The target is a eukaryotic peptidyl-prolyl cis-trans isomerase.

Target sequence: MTQWVQQYSKSRQRPYWFNPATGESRWEDPTTGEETPADKSVRASHLLVKHEGSRRPSSWRQEKITRSKEEADHIIRGYRARIVAGESFEAIAKTESDCSSAKNGGDLGWFDQGKMQPSFERAAFALNVGELSDIVESDSGLHIILRTG

Starting minibinder sequence: QSRRERIRKILDRMMDRVNELNDYLDYLFSRLLDKYKNDKRMQRILKRIDEILDRMIIFMRRMIKRMRRILLQ

Here is the predicted structure of the unmutated complex.
């Protein structure tokens, strides 16, 4: 009689069963056939444009960010239009984002519900994989979000 | 040669860590200010600490830029 052990997948944020005798893995309990529901997580990238009203109006790009929120809105809508037209999100984020994630093309990795600012989280979780958000506002500034996983 | 390039890489890495710290502090205080949104005393305390830490970040960036000018001139 093989004995299955329950393990945890960090990448999918859900439990699974592993059979050490066979090397087989499955999501459903081998006894009941029931799956434990996945913890909901997403992977996303973002591009941040700060403005004078941002909580921390400085970034790796500029010691003092003085642009108005209206100018920041104009700027980020321009980036969004370029991405929709086919330019690389990663390339634009790498040079233009006011977040330190710019070094990684804006990639924030995987995150669960409860881990981000509410407006950012709500927008990210509402996207399909590959989908680009509208302009999202947070205390940090203005974002566009690309869901990658 | 490689000495100047190595120094540049070290300073770039230091700046990266400072900017990552800034983003983390922004996230942290966003959550703390929301957690205590109905507590006026805690709001005032948190905003004061947030301001001090923001000043520290700016100072650290300036120091790294000064080191860059001195060591890579």

All structures and binding outcomes below are computed predictions about the interface, and none has been measured experimentally.

## Candidate 1

Leu25Lys + Asp26Lys + Leu33Val alters helix 1 of the starting design, the first incumbent. Binder Asp26 forms a salt bridge with target Arg55, lies against Arg56 and hydrogen-bonds to Ser140, while both leucines only graze the target. Carrying these replacements, the binder is predicted to be far weaker than the incumbent. No reliable bound structure emerges. Two lysines beside the target's arginines probably cause repulsion, although no replacement is tested alone.

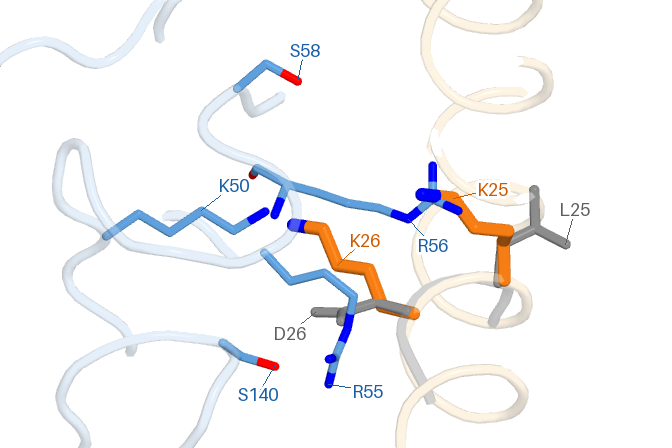
Asp26Lys and Leu25Lys are overlaid on the earlier pose near target Arg55, Arg56 and Ser140, with old side chains gray, new ones orange and target residues blue. In every panel, a dashed line is a polar contact in that particular model; a bond that most other predictions lack is treated as absent in the text.

## Candidate 2

Ser30Trp replaces a helix 1 serine that hydrogen-bonds to target Arg55 and touches Gln117. This replacement leaves predicted binding about as it is. The tryptophan rests against target Gln117, Pro118 and Asp139, and binder Asp50 gains a salt bridge to target Arg55. These gains may simply offset the lost hydrogen bond.

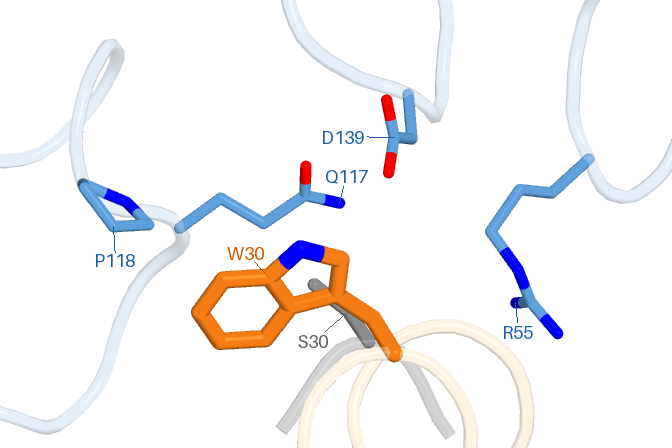
Ser30Trp is shown with target Arg55, Gln117, Pro118 and Asp139.

## Candidate 3

Asp50Asn + Asp54Leu removes two helix 2 aspartates, each salt-bridged to target Arg56. Versus the incumbent, the pair is predicted to bind better, and both replacements are carried forward. Asn50 hydrogen-bonds to target Arg56 and the backbone of Arg55, while binder Leu54 and Leu25 lie against Arg56. Hydrogen bonds combined with nonpolar cover may suit this arginine better than the two charges do.

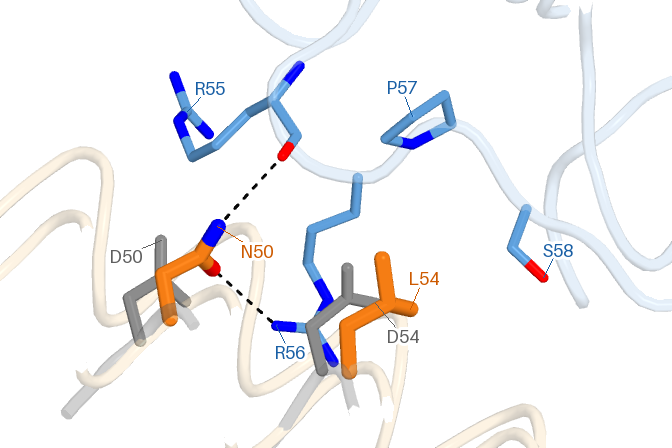
Asp50Asn + Asp54Leu is shown with target Arg55, Arg56, Pro57 and Ser58.

## Candidate 4

Asn50Tyr replaces the asparagine that now hydrogen-bonds to target Arg55 and Arg56. With tyrosine there, the binder is expected to be far weaker than the incumbent. It cannot be placed on the target with confidence. The ring probably cannot reproduce the short amide's hydrogen-bond geometry.

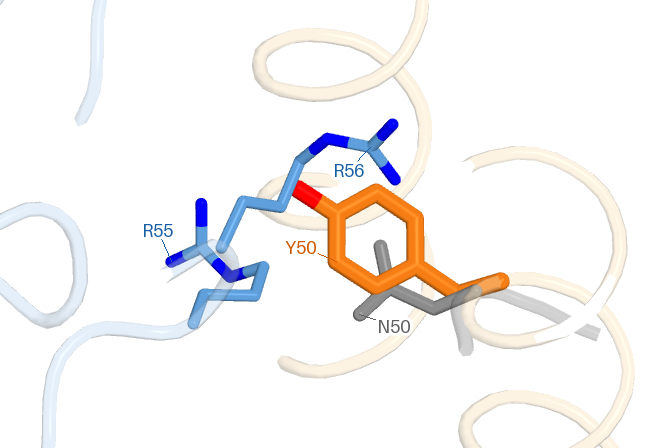
Asn50Tyr is overlaid on the earlier pose beside target Arg55 and Arg56.

## Candidate 5

Asp23Asn + Leu25Phe changes helix 1, where Asp23 hydrogen-bonds to the side chain and backbone of target Ser100, and Leu25 touches target Arg56. Together, the replacements greatly weaken predicted binding. Phe25 still meets Arg56, but Asn23 only brushes target Cys99 and Ser100. The lost hydrogen bonds are the likelier cause, though the phenylalanine may contribute.

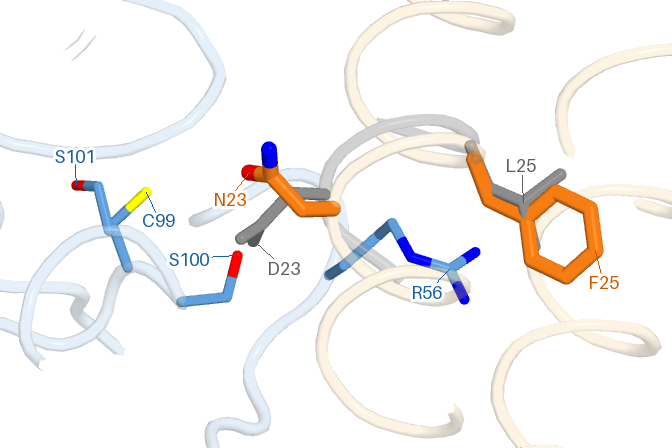
Asp23Asn + Leu25Phe is shown with target Arg56, Cys99 and Ser100.

## Candidate 6

Phe29Trp enlarges a helix 1 residue that scarcely reaches target Arg55. Compared with the incumbent, it is predicted to bind about equally well. The tryptophan makes the same marginal contact, which suggests that this position contributes little to the interface.

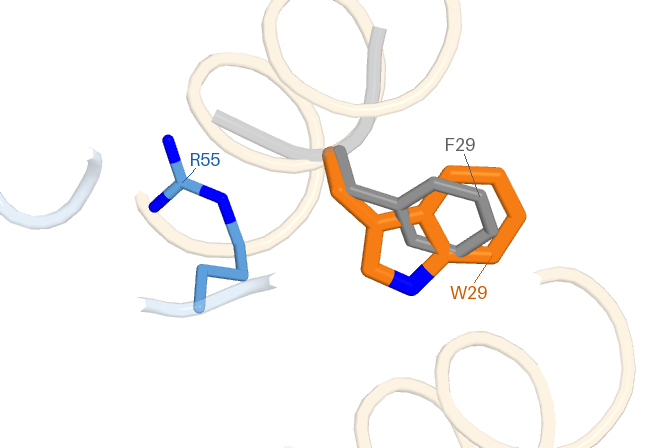
Phe29Trp is shown beside target Arg55.

## Candidate 7

Asp23Val changes only the aspartate that hydrogen-bonds to target Ser100. Carrying valine, the binder is modelled as far weaker than the incumbent, with no dependable bound arrangement. A valine side chain cannot accept hydrogen bonds, so the result supports the inference that Asp23 anchors helix 1.

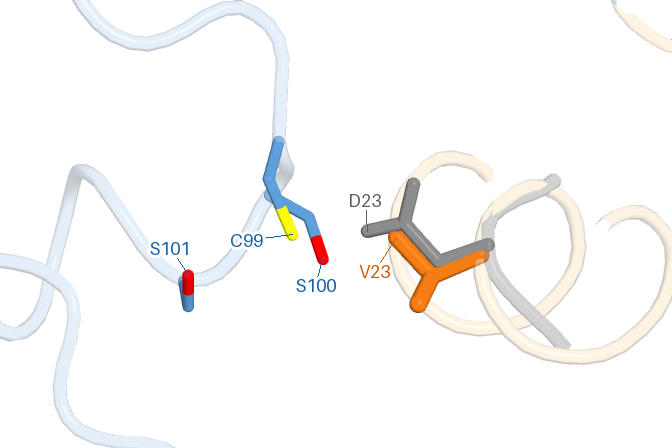
Asp23Val is overlaid on the earlier pose near target Cys99, Ser100 and Ser101.

## Candidate 8

Tyr27Phe removes the hydroxyl from a helix 1 residue that, in the incumbent, lightly touches target Gly114 and Lys115. The replacement leaves computed binding essentially unchanged. Phe27 settles against target Lys115 and Met116, and binder Asp26 gains a hydrogen bond to target Gln117. The hydroxyl appears dispensable, and the added contacts bring no evident benefit.

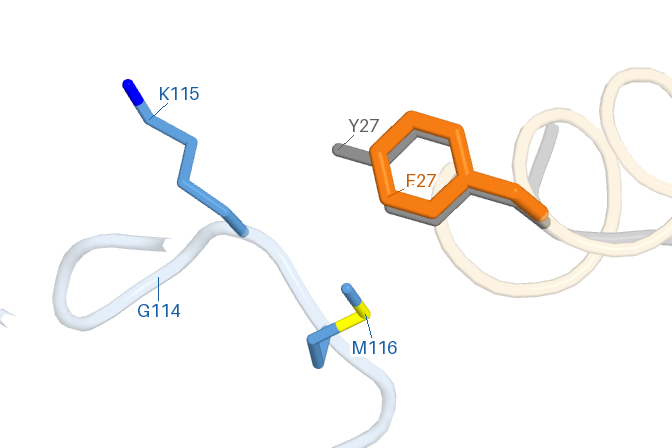
Tyr27Phe is shown with target Gly114, Lys115 and Met116.

## Candidate 9

Asn50His puts an imidazole in place of the helix 2 amide bonded to target Arg55 and Arg56. Versus the incumbent, it is predicted to bind far worse. No trustworthy complex results. Histidine can form hydrogen bonds, but its ring probably presents the donor and acceptor in unsuitable places.

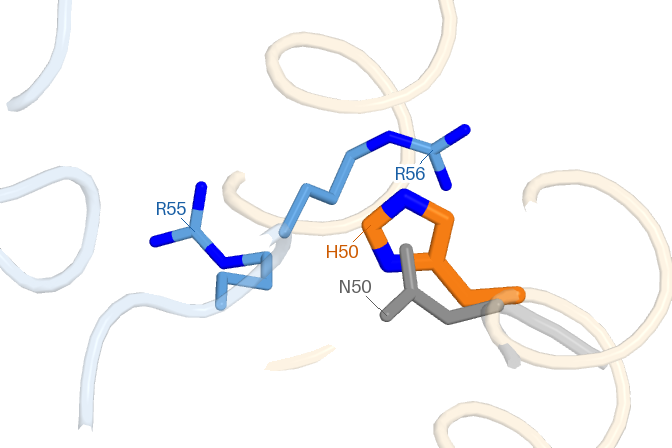
Asn50His is overlaid on the earlier pose beside target Arg55 and Arg56.

## Candidate 10

Ile58Met replaces a helix 2 isoleucine that rests on target Glu63. With methionine, the binder is expected to be weaker than the incumbent. Met58 keeps that contact, and binder Asn22 gains a hydrogen bond to the backbone of target Ser58. The contacts do not explain the decline, though ordering a more flexible side chain may carry a cost.

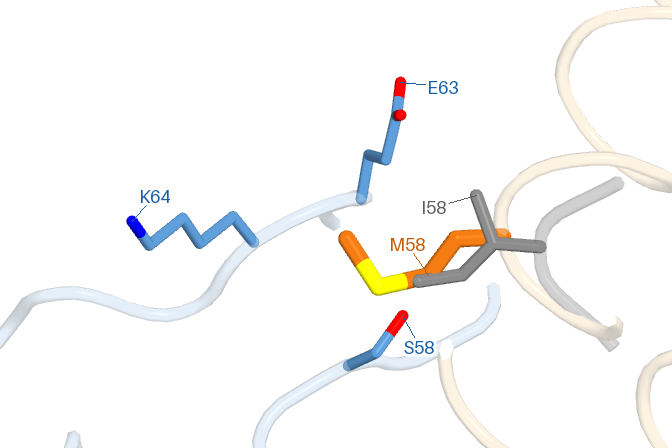
Ile58Met is shown with target Ser58, Glu63 and Lys64.

## Candidate 11

Asn22Asp places a negative charge at a helix 1 position that hydrogen-bonds to target Arg56. This replacement strengthens predicted binding and joins the incumbent. The hydrogen bond becomes a salt bridge, and binder Ile58 now also touches target Ser58. Aspartate probably helps by complementing the arginine's charge with almost no change in shape.

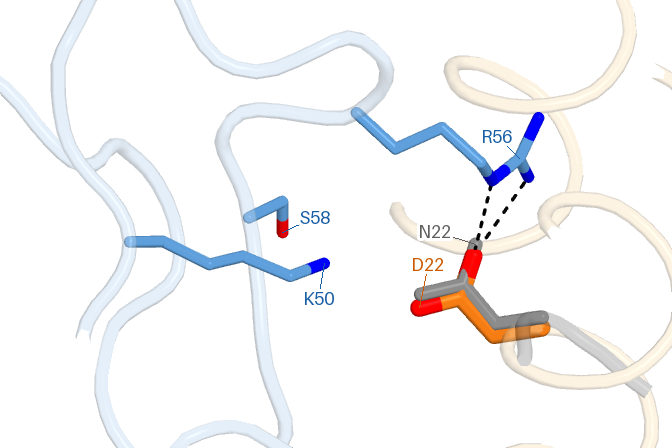
Asn22Asp is shown with target Lys50, Arg56 and Ser58.

## Candidate 12

Asn50Gln lengthens by one methylene the side chain that hydrogen-bonds to target Arg55 and Arg56. Relative to the incumbent, it is predicted to bind worse. Gln50 lies against Arg55 but loses the hydrogen bonds. Because the amide group is retained, reach appears to be the problem.

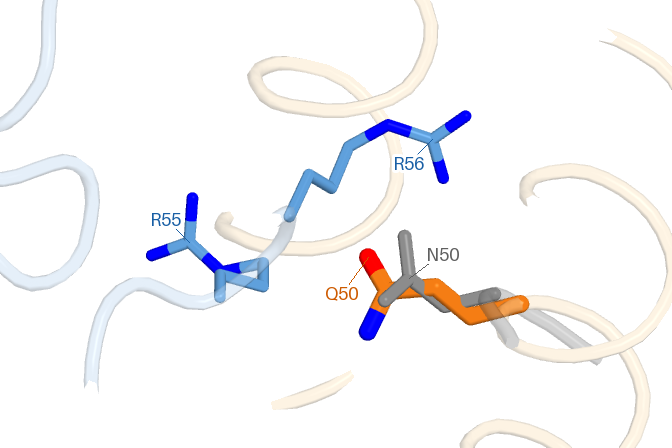
Asn50Gln is shown with target Arg55 and Arg56.

## Candidate 13

Leu33Ile + Asn50Tyr + Arg61Glu spans both helices. Leu33 grazes target Arg55, Asn50 bonds to target Arg55 and Arg56, and Arg61 hydrogen-bonds to target Ser58 and touches Ser59. Carrying all three, the binder is predicted to be far weaker than the incumbent, and its placement is uncertain. Asn50Tyr alone has a similar effect in candidate 4, so the other two replacements cannot be judged.

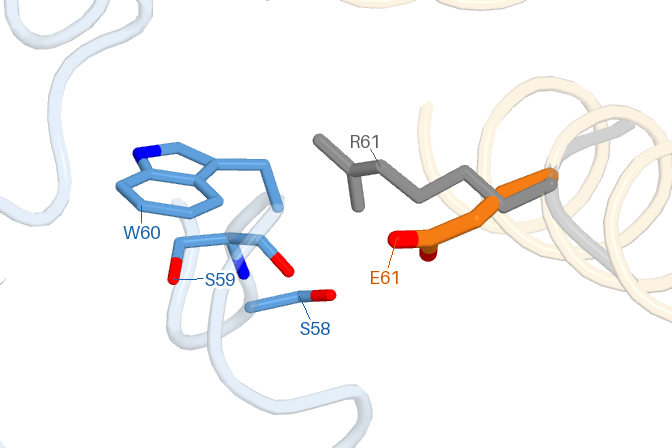
Arg61Glu is overlaid on the earlier pose near target Ser58, Ser59 and Trp60.

## Candidate 14

Asp22Asn + Tyr27Ile + Phe59Ile replaces the aspartate salt-bridged to target Arg56, a tyrosine skimming target Lys115, and a helix 2 residue with no steady target contact. The combination leaves predicted binding about the same and is not retained. Asn22 hydrogen-bonds to Arg56, and Ile27 meets target Met116. Binder Arg31 gains contacts with target Gly114, Met116 and Glu121. Given candidate 11, gains around Ile27 may compensate for losing the charge at position 22.

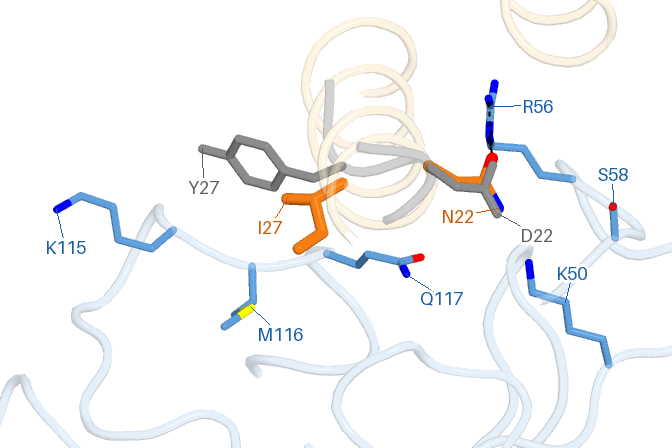
Asp22Asn and Tyr27Ile are shown with target Arg56, Lys115 and Met116.

## Candidate 15

Asn50Trp + Leu54Gln alters helix 2, where Asn50 hydrogen-bonds to target Arg55 and Arg56, and Leu54 covers the latter. Versus the incumbent, the pair is modelled as binding worse. Trp50 lies on Arg55 without hydrogen bonds, and Gln54 still touches Arg56. Binder Asp16 loses its salt bridge to target Lys103, Asp26 loses its bond to target Ser140, and binder Arg61 approaches the like-charged Arg56. These scattered changes suggest a shifted interface, for which either replacement could be responsible.

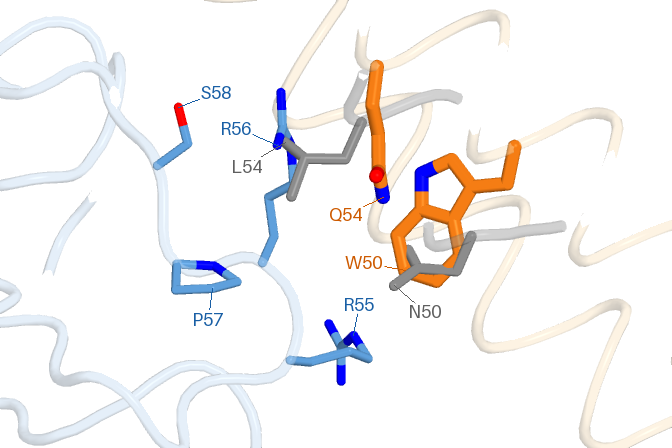
Asn50Trp + Leu54Gln is shown with target Arg55, Arg56, Pro57 and Ser58.

## Candidate 16

Leu25Thr + Ile58His makes two nonpolar positions more polar. Leu25 touches target Arg56, and Ile58 touches target Ser58 and Glu63. These replacements sharply weaken predicted binding. Thr25 hydrogen-bonds to Arg56, His58 keeps only the Glu63 contact, and binder Asn50 loses its backbone hydrogen bond to Arg56. The new polar contact may be a poor exchange for nonpolar packing, though the two effects cannot be separated.

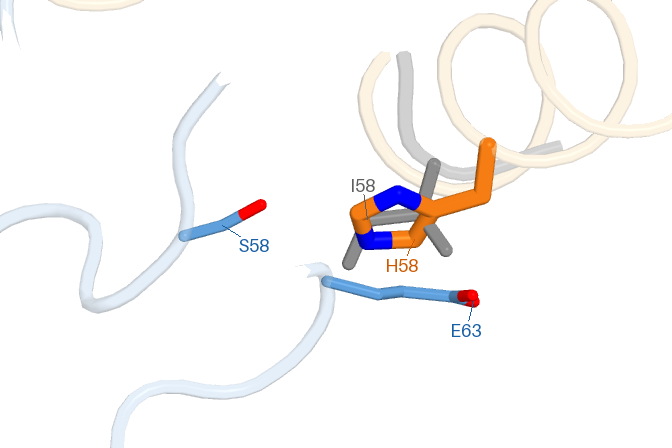
Ile58His is shown with target Ser58 and Glu63.

## Candidate 17

Tyr24Glu + Tyr27Ile + Leu53Ser changes both helices. Tyr24 has no persistent target contact, Tyr27 skims target Lys115, and Leu53 just reaches target Arg56. Against the incumbent, this candidate is predicted to bind better, and all three replacements are carried forward.

Ser53 hydrogen-bonds to Arg56, Ile27 rests on target Met116, and Glu24 remains without a steady partner. Binder Arg31 gains contacts with target Gly114 and the Met116 backbone, and binder Asp34 meets target Pro118. Similar Arg31 contacts accompany Ile27 in candidate 14, so isoleucine may let helix 1 sit closer. No single replacement can be credited, however.

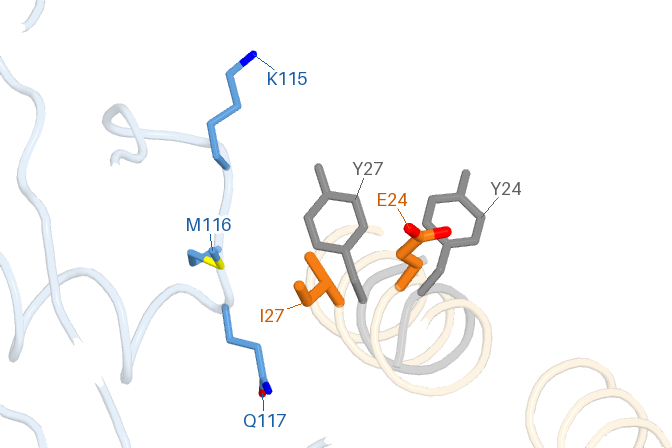
Tyr27Ile and Tyr24Glu are shown with target Lys115, Met116 and Gln117.

## Candidate 18

Asn50Asp restores the starting residue in place of the asparagine bonded to target Arg55 and Arg56. Carrying it, the binder is predicted to be little different from the incumbent, which keeps Asn50. Asp50 forms salt bridges with both arginines and retains the backbone hydrogen bond to Arg56, while binder Leu25 loses its packing there. Either short side chain appears to fit. This hints that Asp54Leu drives the gain in candidate 3, although the surrounding sequence now differs.

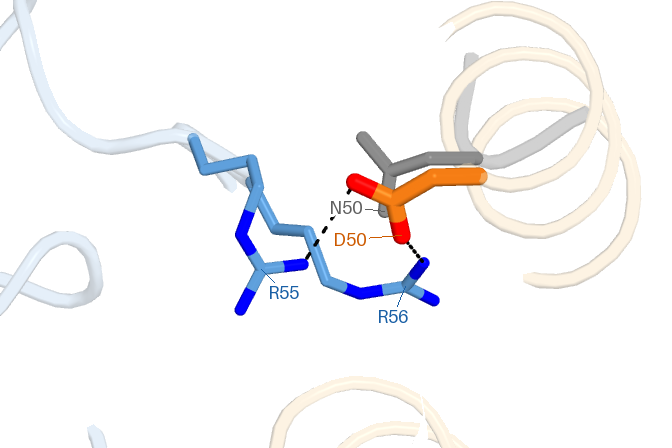
Asn50Asp is shown with target Arg55 and Arg56.

## Final design and target preferences

The best design is candidate 17, which carries Asn22Asp + Tyr24Glu + Tyr27Ile + Asp50Asn + Leu53Ser + Asp54Leu and is predicted to bind far better than the starting design.

Final sequence: QSRRERIRKILDRMMDRVNELDDELDILFSRLLDKYKNDKRMQRILKRINEISLRMIIFMRRMIKRMRRILLQ

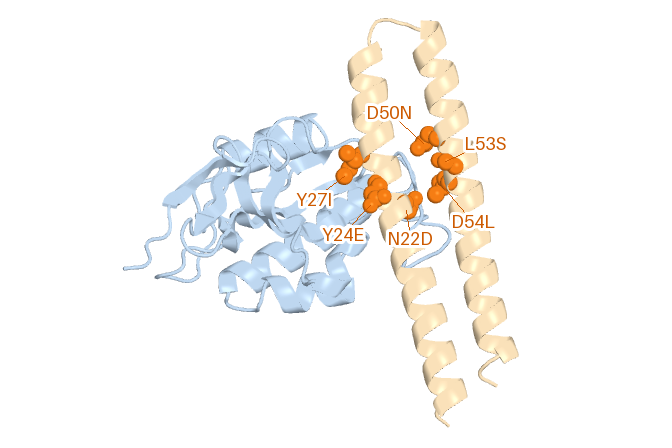
The final complex is shown with the target pale blue, the binder pale orange and the side chains that differ from the start as orange spheres.

The predictions favor a binder that surrounds target Arg55 and Arg56 with a mixture of charge, hydrogen bonds and nonpolar surface. Binder Asp22 and Asp26 supply salt bridges, Asn50 and Ser53 supply hydrogen bonds, and Leu25 and Leu54 lie against Arg56. Position 50 is best served by the short reach of asparagine or aspartate. A second anchor appears to be binder Asp23, hydrogen-bonded to target Ser100.

Around this core, the favored design places Ile27 on target Met116 and Ile58 against target Ser58 and Glu63. Binder Arg31, Arg61 and Arg62 add polar contacts that are not tested individually. Positions 29 and 30 accept tryptophan without predicted benefit.

The predictions argue against glutamine or aromatic rings at binder position 50, loss of the carboxylate at 23, and methionine at 58. On the weaker evidence of combined replacements, they also disfavor threonine at 25 with histidine at 58, and lysines at 25 and 26 facing the target's arginines.